Mutations in a minibinder against an archaeal Ssb-like protein

The target was the single-stranded DNA binding protein Ssb-like OB fold domain-containing protein from Candidatus Bathyarchaeota archaeon.

Target sequence: MPTPQPLEQERYQKKQQIDNLRFGMKGIDVKAKIVEVPPIKPGITRWGTECYVSNAMIADETGSIRLSLWNKQIDKVRVGDEVELTNCSVSRFAGQPQLRLRRKSTMSVINHLQREAS

Starting binder sequence: QEEEELSEEEQEYIEFKIQILQQYIEDILDDAEDDEDGKISSATRMRLLRLIIEFYKQFGGAFQEELQELLNKVDKAQ

Computed backbone of the complex, before any changes:
Amino acid sequence: MPTPQPLEQERYQKKQQIDNLRFGMKGIDVKAKIVEVPPIKPGITRWGTECYVSNAMIADETGSIRLSLWNKQIDKVRVGDEVELTNCSVSRFAGQPQLRLRRKSTMSVINHLQREAS
Amino acid sequence: QEEEELSEEEQEYIEFKIQILQQYIEDILDDAEDDEDGKISSATRMRLLRLIIEFYKQFGGAFQEELQELLNKVDKAQ
């Protein structure tokens, strides 16, 4: 009755280090630290809807990658936070791989540095 | 001749536009993958292709690799 190996292998295969990310990968999980959250860029879609984007950078011990954050996602993180991302995709942005949150992706903050001293 | 140089502001604007296009198209393809076995209707495919073509027309050869990748993804979803 217990079949934990398929589920564990599936989770393990999905978890990736940033150095291993390649264009076209889907359904991947990443644990990383927020290294940069640039000021938001406000804009209007071609359909007249307001939107906001920040091209954050995240890093683990193997490398760094751009993470596109949209709208309220931006408010969930600060530089120095450690995050756990699920079900992400890797796409091309400005000639480089970037990590994109899909509709069913999750982003959870594991560590907040809310008391960071100046 | 007006296409010789782009200001930093113009470059950022075009980057913003490609990000919006990518997110829109990829969200639609993600929904299809989740609900429709990765396939989209012919009407949706035509709409996405038109958006890609309009970006190309508006911004010249900017972000050609990104546009090609979106094209490939839309083709795979049919």

All structures and effects on binding described here were predicted by computation, and none was measured.

Trial 1. The starting binder received isoleucine in place of Glu12, glutamate in place of Gln23 and serine in place of Asp31, all in helix 1. On the target, Glu12 had grazed Lys41, Gln23 had hydrogen-bonded to Trp70 and leaned on Arg100, and Asp31 had paired with Arg103. Predicted binding was unchanged, so the starting sequence remained the working design. Glu23 kept the hydrogen bond and gained a salt bridge to Arg100, perhaps offsetting the one lost at position 31.

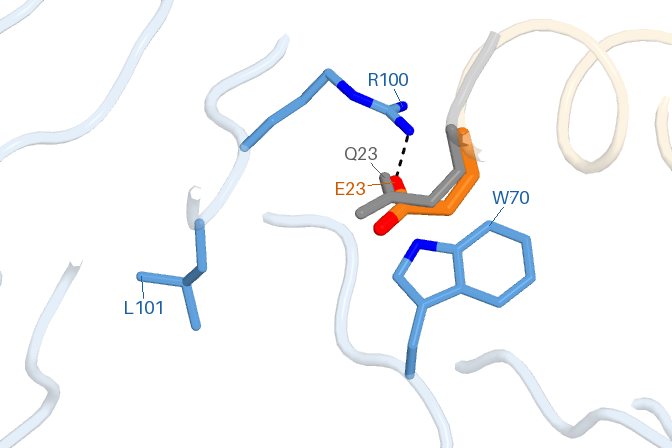
Glutamate in place of Gln23 beside target Trp70 and Arg100, with the old side chain gray, the new one orange and target residues blue. The close-ups each come from a single predicted structure, whose polar contacts are dashed; only those that persist from model to model count as bonds in the text.

Trial 2. Helix 1 took glutamate in place of Asp31, the partner of target Arg103, and glycine in place of Asp34, which had rested against target Lys104. The pair was predicted to be harmless but was not kept. Glu31 preserved the salt bridge, while Gly34 hardly reached Lys104, suggesting that this contact contributed little.

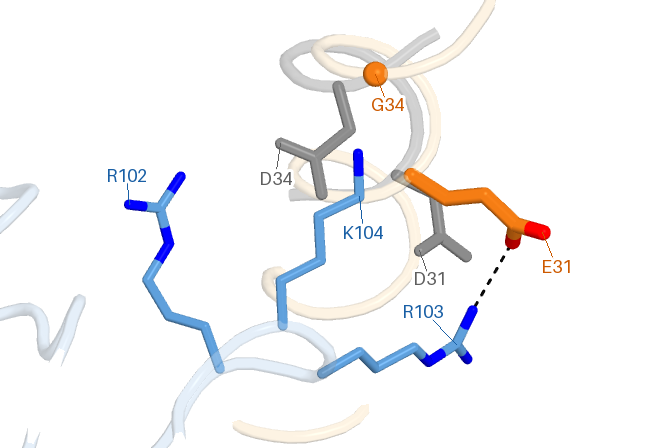
Glutamate in place of Asp31 and glycine in place of Asp34, near target Arg103 and Lys104.

Trial 3. The mutations were leucine in place of Tyr24, tyrosine in place of Asp34 and, in a loop, tyrosine in place of Phe63. The old residues had touched target Trp47, Lys104 and Ala94, respectively. The calculation disfavored the set. Leu24 and Tyr63 kept their partners, but Tyr34 found none. Binder Asp27 and Asp30 also lost their salt bridges to target Arg100, a plausible cost despite new polar contacts nearby.

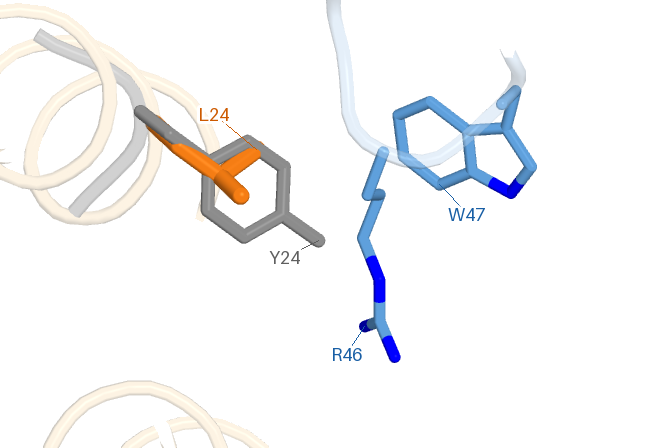
Leucine in place of Tyr24, beside target Arg46 and Trp47.

Trial 4. Tyrosine went in place of Asp30, which had bridged target Arg100 and Arg102, and methionine in place of Glu69, the helix 3 partner of target Arg92. Predicted binding was reduced. Tyr30 lay against Arg102 and hydrogen-bonded to target Asn87, Met69 only brushed Arg92, and binder Asp27 lost its bridge to Arg100. The neutral replacements probably could not repay the lost attraction to these arginines.

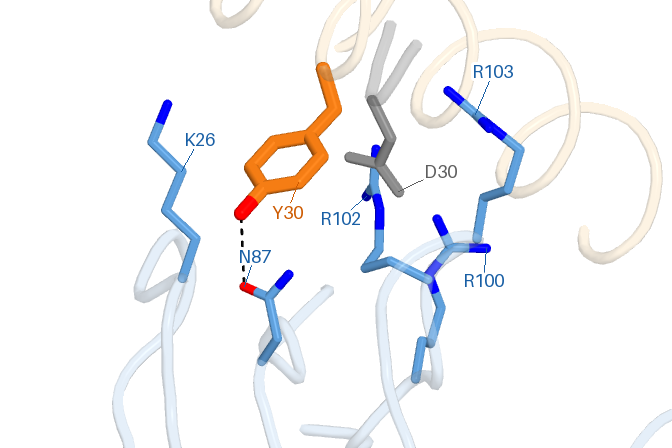
Tyrosine in place of Asp30, among target Asn87, Arg100 and Arg102.

Trial 5. This trial put tryptophan in place of Asp27 and asparagine in place of Asp30. Both acids, a helical turn apart, had paired with target Arg100, and Asp30 also with Arg102. The mutations were predicted to destabilize the complex severely. The binder could not be placed reliably, so new contacts were unknown, although lost negative charge and the bulk of tryptophan were reasonable suspects.

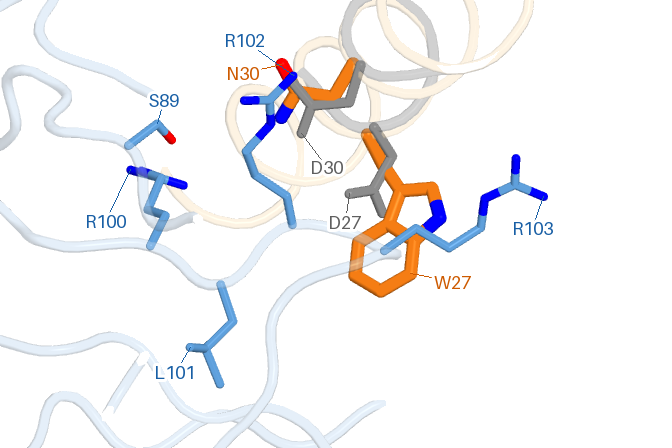
Tryptophan in place of Asp27 and asparagine in place of Asp30, with target Arg100 and Arg102.

Trial 6. The binder received lysine in place of Glu12, methionine in place of Leu51 in helix 2, and valine in place of Glu66 in helix 3. Glu12 had skimmed target Lys41 and Leu51 had touched target Arg46. Glu66 had lain against target Arg92 and Phe93 while hydrogen-bonding to the backbone of Ala94 and Gly95. Predicted binding was unchanged, and the mutations were set aside. Met51 still met Arg46, but Val66 retained only Phe93, and binder Glu54 and Glu65 lost their salt bridges. A new bridge from binder Glu15 to target Arg66 may have compensated.

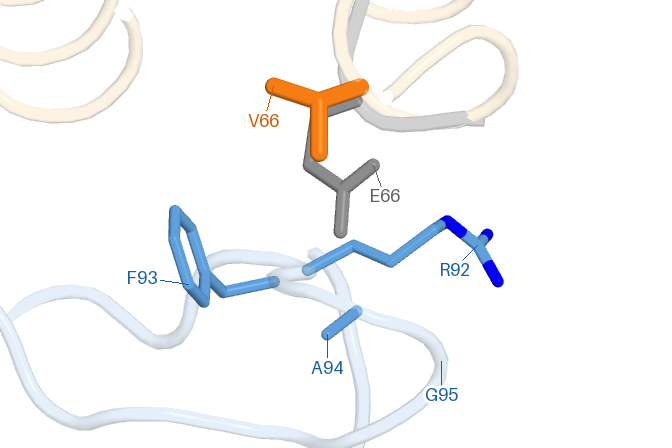
Valine in place of Glu66, beside target Arg92, Phe93, Ala94 and Gly95.

Trial 7. Lysine in place of Glu26 was combined with histidine in place of Leu51 and leucine in place of Glu69. On the target, Glu26 had paired with Arg100, Leu51 had contacted Arg46, and Glu69 had paired with Arg92. The combination was predicted to be harmful. His51 added a hydrogen bond to Arg46, but the other replacements kept only packing contacts. Setting a positive lysine against Arg100 probably compounded the loss of the salt bridges.

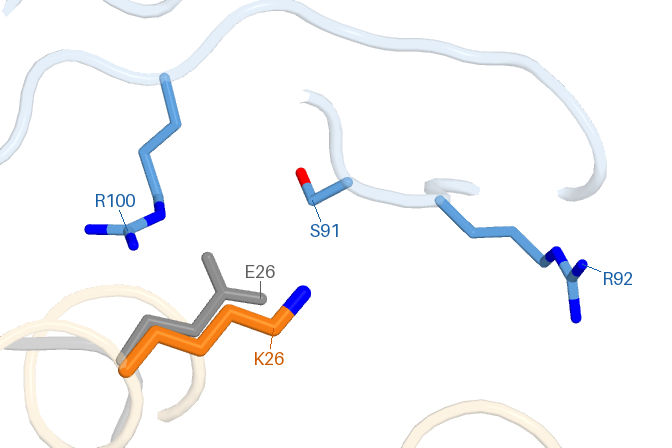
Lysine in place of Glu26, near target Ser91, Arg92 and Arg100.

Trial 8. Helix 1 took valine in place of Phe16, lysine in place of Asp30 and leucine in place of Glu33. Phe16 had covered target Lys41, Pro42, Gly43 and Val53, while the acids between them had engaged target Lys26, Arg100 and Arg102. The calculation strongly disfavored this variant and gave no dependable binding arrangement. Charge reversal facing the arginines was a likely cause, though inseparable from the other mutations.

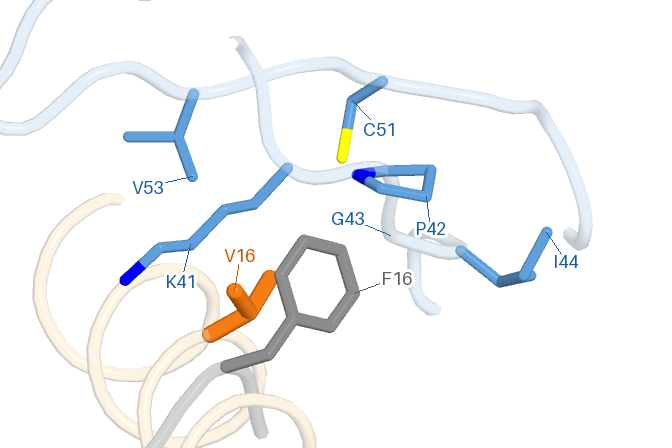
Valine in place of Phe16, with target Lys41, Pro42, Gly43 and Val53.

Trial 9. The mutations were phenylalanine in place of Ile20, threonine in place of Asp30 and alanine in place of Glu66. Ile20 had nestled against target Thr45, Cys51 and Trp70, Asp30 had held target Arg100 and Arg102, and Glu66 had followed the target from Arg92 to Gly95. Predicted binding was greatly reduced, and the binder's position became uncertain. The ring may have crowded a site suited to isoleucine just as the acids' polar contacts were removed.

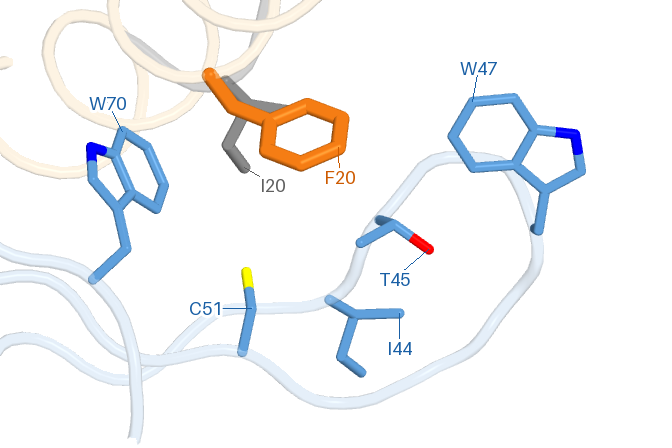
Phenylalanine in place of Ile20, with target Thr45, Cys51 and Trp70.

Trial 10. Valine went in place of Ile20, arginine in place of Glu26 and isoleucine in place of Asp27. Ile20 had contacted target Thr45, Cys51 and Trp70, and both acids had paired with target Arg100. The set was predicted to destabilize the complex, leaving the starting sequence as the working design. Val20 no longer reached Thr45, Arg26 merely grazed target Ser91, and Ile27 had no lasting partner. Thinner packing and fewer acids around Arg100 could both have contributed.

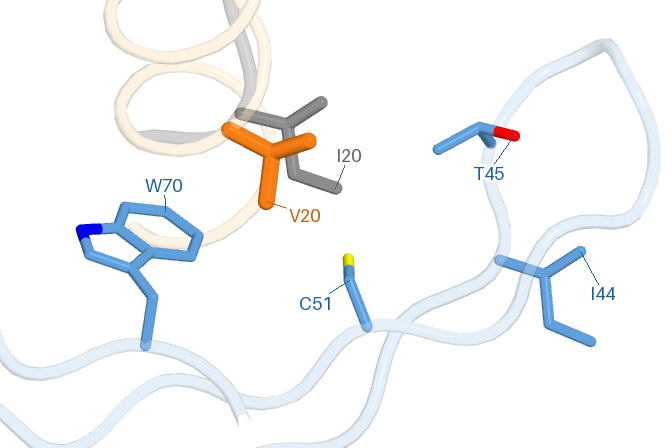
Valine in place of Ile20, beside target Thr45, Cys51 and Trp70.

Trial 11. The binder received leucine in place of Phe16, methionine in place of Leu51 and lysine in place of Glu54. Phe16 had covered target Lys41 through Gly43 and Val53, while Leu51 had touched target Arg46 and Glu54 had formed a salt bridge with it. Predicted binding was improved, and this became the working design. Leu16 kept Lys41 and Val53, binder Ile20 picked up Gly43, Met51 stayed on Arg46, and Lys54 made no stable contact. Leucine may have let helix 1 settle differently, but the contacts did not readily explain the gain.

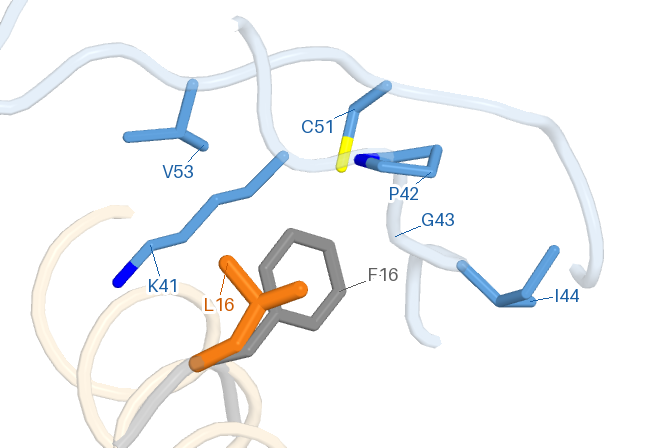
Leucine in place of Phe16, beside target Lys41, Gly43 and Val53.

Trial 12. Next came lysine in place of Gln23 and leucine in place of Glu26. In the working design, Gln23 had rested on target Trp70 and Arg100, and Glu26 had touched Arg100 without its earlier salt bridge. The calculation favored the pair, and both were carried forward. Lys23 lay against Trp70 and Leu26 against Arg100, while binder Ile18 reached target Phe93 and binder Asp35 paired with target Arg103. Lysine's long, positively tipped chain can suit an indole ring, and leucine can cover an arginine's aliphatic stem, so either might have helped.

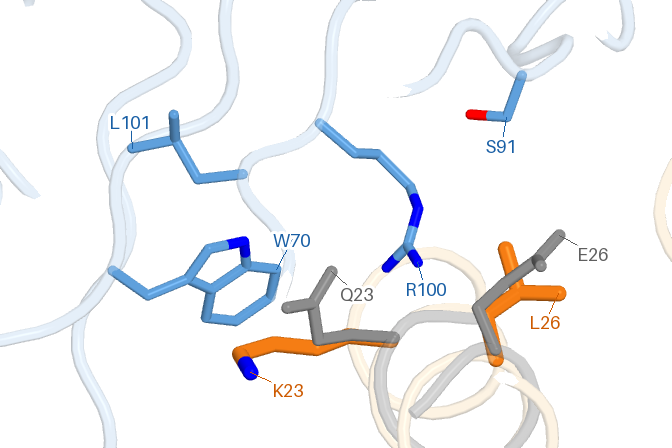
Lysine in place of Gln23 and leucine in place of Glu26, with target Trp70 and Arg100.

Trial 13. This trial put glycine in place of Glu15, isoleucine in place of Gln22 and threonine in place of Glu69. On the target, Glu15 had paired with Arg66 and touched Phe93, Gln22 had hydrogen-bonded to Gln98 and the Arg92 backbone, and Glu69 had paired with Arg92. Predicted binding was unchanged, and the working design stood. All the replacements made only glancing contact, suggesting that these polar interactions had been worth little more than interactions with water.

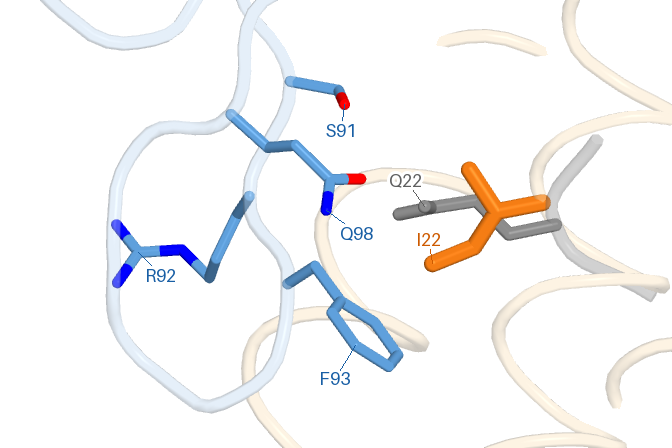
Isoleucine in place of Gln22, near target Arg92, Phe93 and Gln98.

Trial 14. Leucine went in place of Asp31 and isoleucine in place of Glu33, which had formed salt bridges with target Arg103 and Lys26, respectively. The mutations were predicted to be harmless but were not adopted. Leu31 leaned on Arg103, Ile33 lost touch with the target, and binder Asp34 and Asp35 gave up salt bridges too. Charge pairing at this end of helix 1 appeared dispensable.

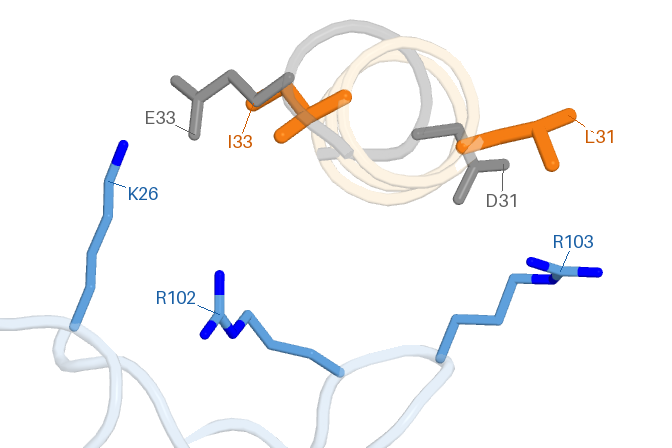
Leucine in place of Asp31 and isoleucine in place of Glu33, near target Lys26, Arg102 and Arg103.

Trial 15. Glutamine in place of Leu26 accompanied leucine in place of Asp27. Both old residues had engaged target Arg100, Leu26 through packing and Asp27 through a salt bridge. The pair was predicted to be very harmful. No trustworthy model of the complex emerged, but the arginine had presumably lost its nonpolar cover and a countercharge together.

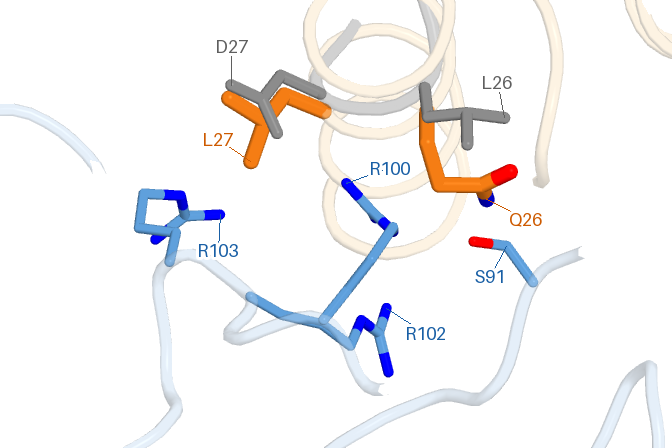
Glutamine in place of Leu26 and leucine in place of Asp27, overlaid on the earlier design's pose near target Ser91 and Arg100.

Trial 16. The mutations were phenylalanine in place of Ile18, lysine in place of Gly60 and aspartate in place of Glu69. Ile18 had touched target Phe93, Gly60 had sat in a loop without a target partner, and Glu69 had paired with target Arg92. The set was predicted to stabilize the complex and entered the working design. Phe18 met Phe93, Lys60 remained unengaged, and Asp69 kept the salt bridge as binder Glu65 and Glu66 gained packing against Arg92. Aromatic contact or a closer fit of helix 3 could have accounted for the gain.

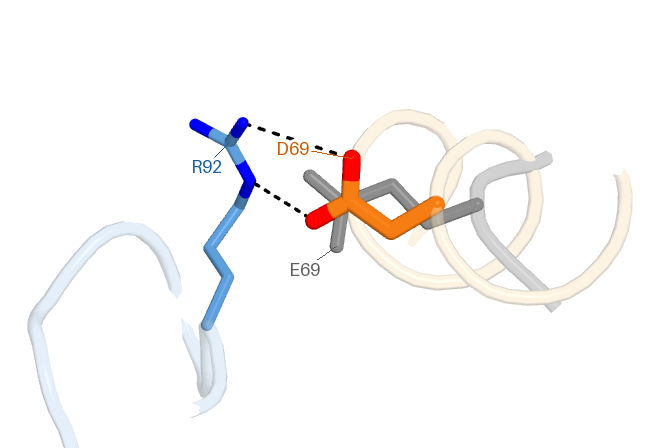
Aspartate in place of Glu69, beside target Arg92.

Trial 17. The binder took methionine in place of Lys23, isoleucine in place of Leu26 and leucine in place of Phe63. On the target, Lys23 had contacted Trp70, Leu26 had contacted Arg100, and Phe63 had covered Phe93 and Ala94. Predicted binding was sharply reduced. Met23 and Ile26 kept their partners, but Leu63 scarcely reached Ala94, and the salt bridges from binder Glu15 and Asp27 disappeared. Losing the loop's ring may have mattered, as may isoleucine's branching next to Asp27.

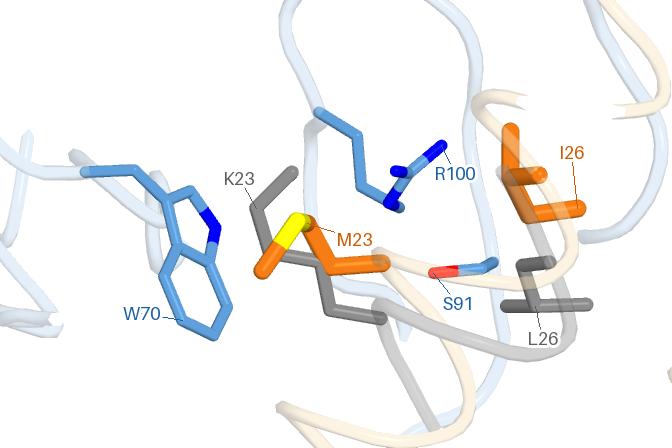
Methionine in place of Lys23 and isoleucine in place of Leu26, with target Trp70 and Arg100.

Trial 18. Leucine went in place of Phe18, serine in place of Asp31 and serine in place of Asp69. The ring had rested on target Phe93, and the acids had paired with target Arg103 and Arg92, respectively. The calculation disfavored the variant. Leu18 still touched Phe93, but neither serine replaced its salt bridge, binder Glu15 lost target Arg66, and binder Lys54 approached the similarly charged target Arg46. Since Ser31 and Thr69 had been tolerated earlier, the missing ring or the accumulated losses seemed likelier causes than either serine alone.

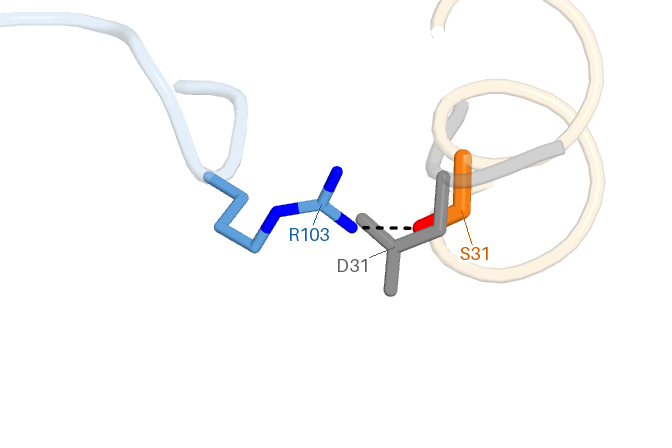
Serine in place of Asp31, beside target Arg103.

Trial 19. Phenylalanine in place of Leu26 was combined with asparagine in place of Asp31 and isoleucine in place of Glu66. The old residues had engaged target Arg100, Arg103 and the stretch from Arg92 to Gly95, respectively. The set was predicted to destabilize the complex greatly. Phe26 touched target Ser91 and Arg100, and Asn31 hydrogen-bonded to Arg103. Ile66 lay on target Phe93 and Ala94 without the backbone hydrogen bonds, while binder Phe63 lost both partners. Because Val66 had been tolerated, displacement of Phe63 or excess bulk at position 26 seemed a better explanation than the lost hydrogen bonds alone.

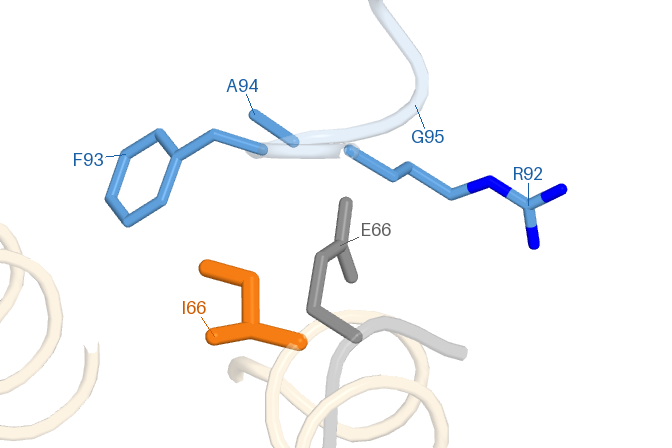
Isoleucine in place of Glu66, beside target Arg92, Phe93, Ala94 and Gly95.

The best design was that of trial 16, with predicted binding greatly improved over the start. It carried Leu16, Met51 and Lys54 from trial 11, Lys23 and Leu26 from trial 12, and Phe18, Lys60 and Asp69 from trial 16.

Final binder sequence: QEEEELSEEEQEYIELKFQILQKYILDILDDAEDDEDGKISSATRMRLLRMIIKFYKQFKGAFQEELQDLLNKVDKAQ

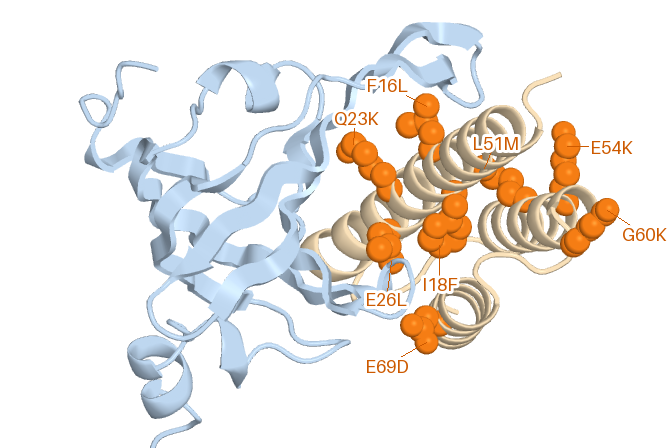
The whole final complex, with the target pale blue, the binder pale orange and side chains that differ from the start as orange spheres.

The predictions favored a binder whose helix 1 presented Asp27 and Asp30 to the basic patch around target Arg100 and Arg102. Every variant that replaced either aspartate was disfavored, as was every variant that indirectly lost the Asp27 salt bridge. Beside these acids, the favored designs used moderately sized side chains for packing: leucine at 16, isoleucine at 20 against target Cys51 and Trp70, lysine at 23 along Trp70, and leucine at 26 against Arg100. They also set binder Phe18 and Phe63 against target Phe93 and kept helix 3 acidic near target Arg92.

Binder positions 12, 15, 22, 31 and 33 appeared more forgiving. The predictions argued against neutralizing positions 27 or 30, putting positive charge at 26 or 30, resizing Ile20, and exchanging Leu26 or Phe63 even for similar side chains. Because every trial combined mutations, these preferences remained inferences from recurring patterns, strongest for the two aspartates facing target Arg100.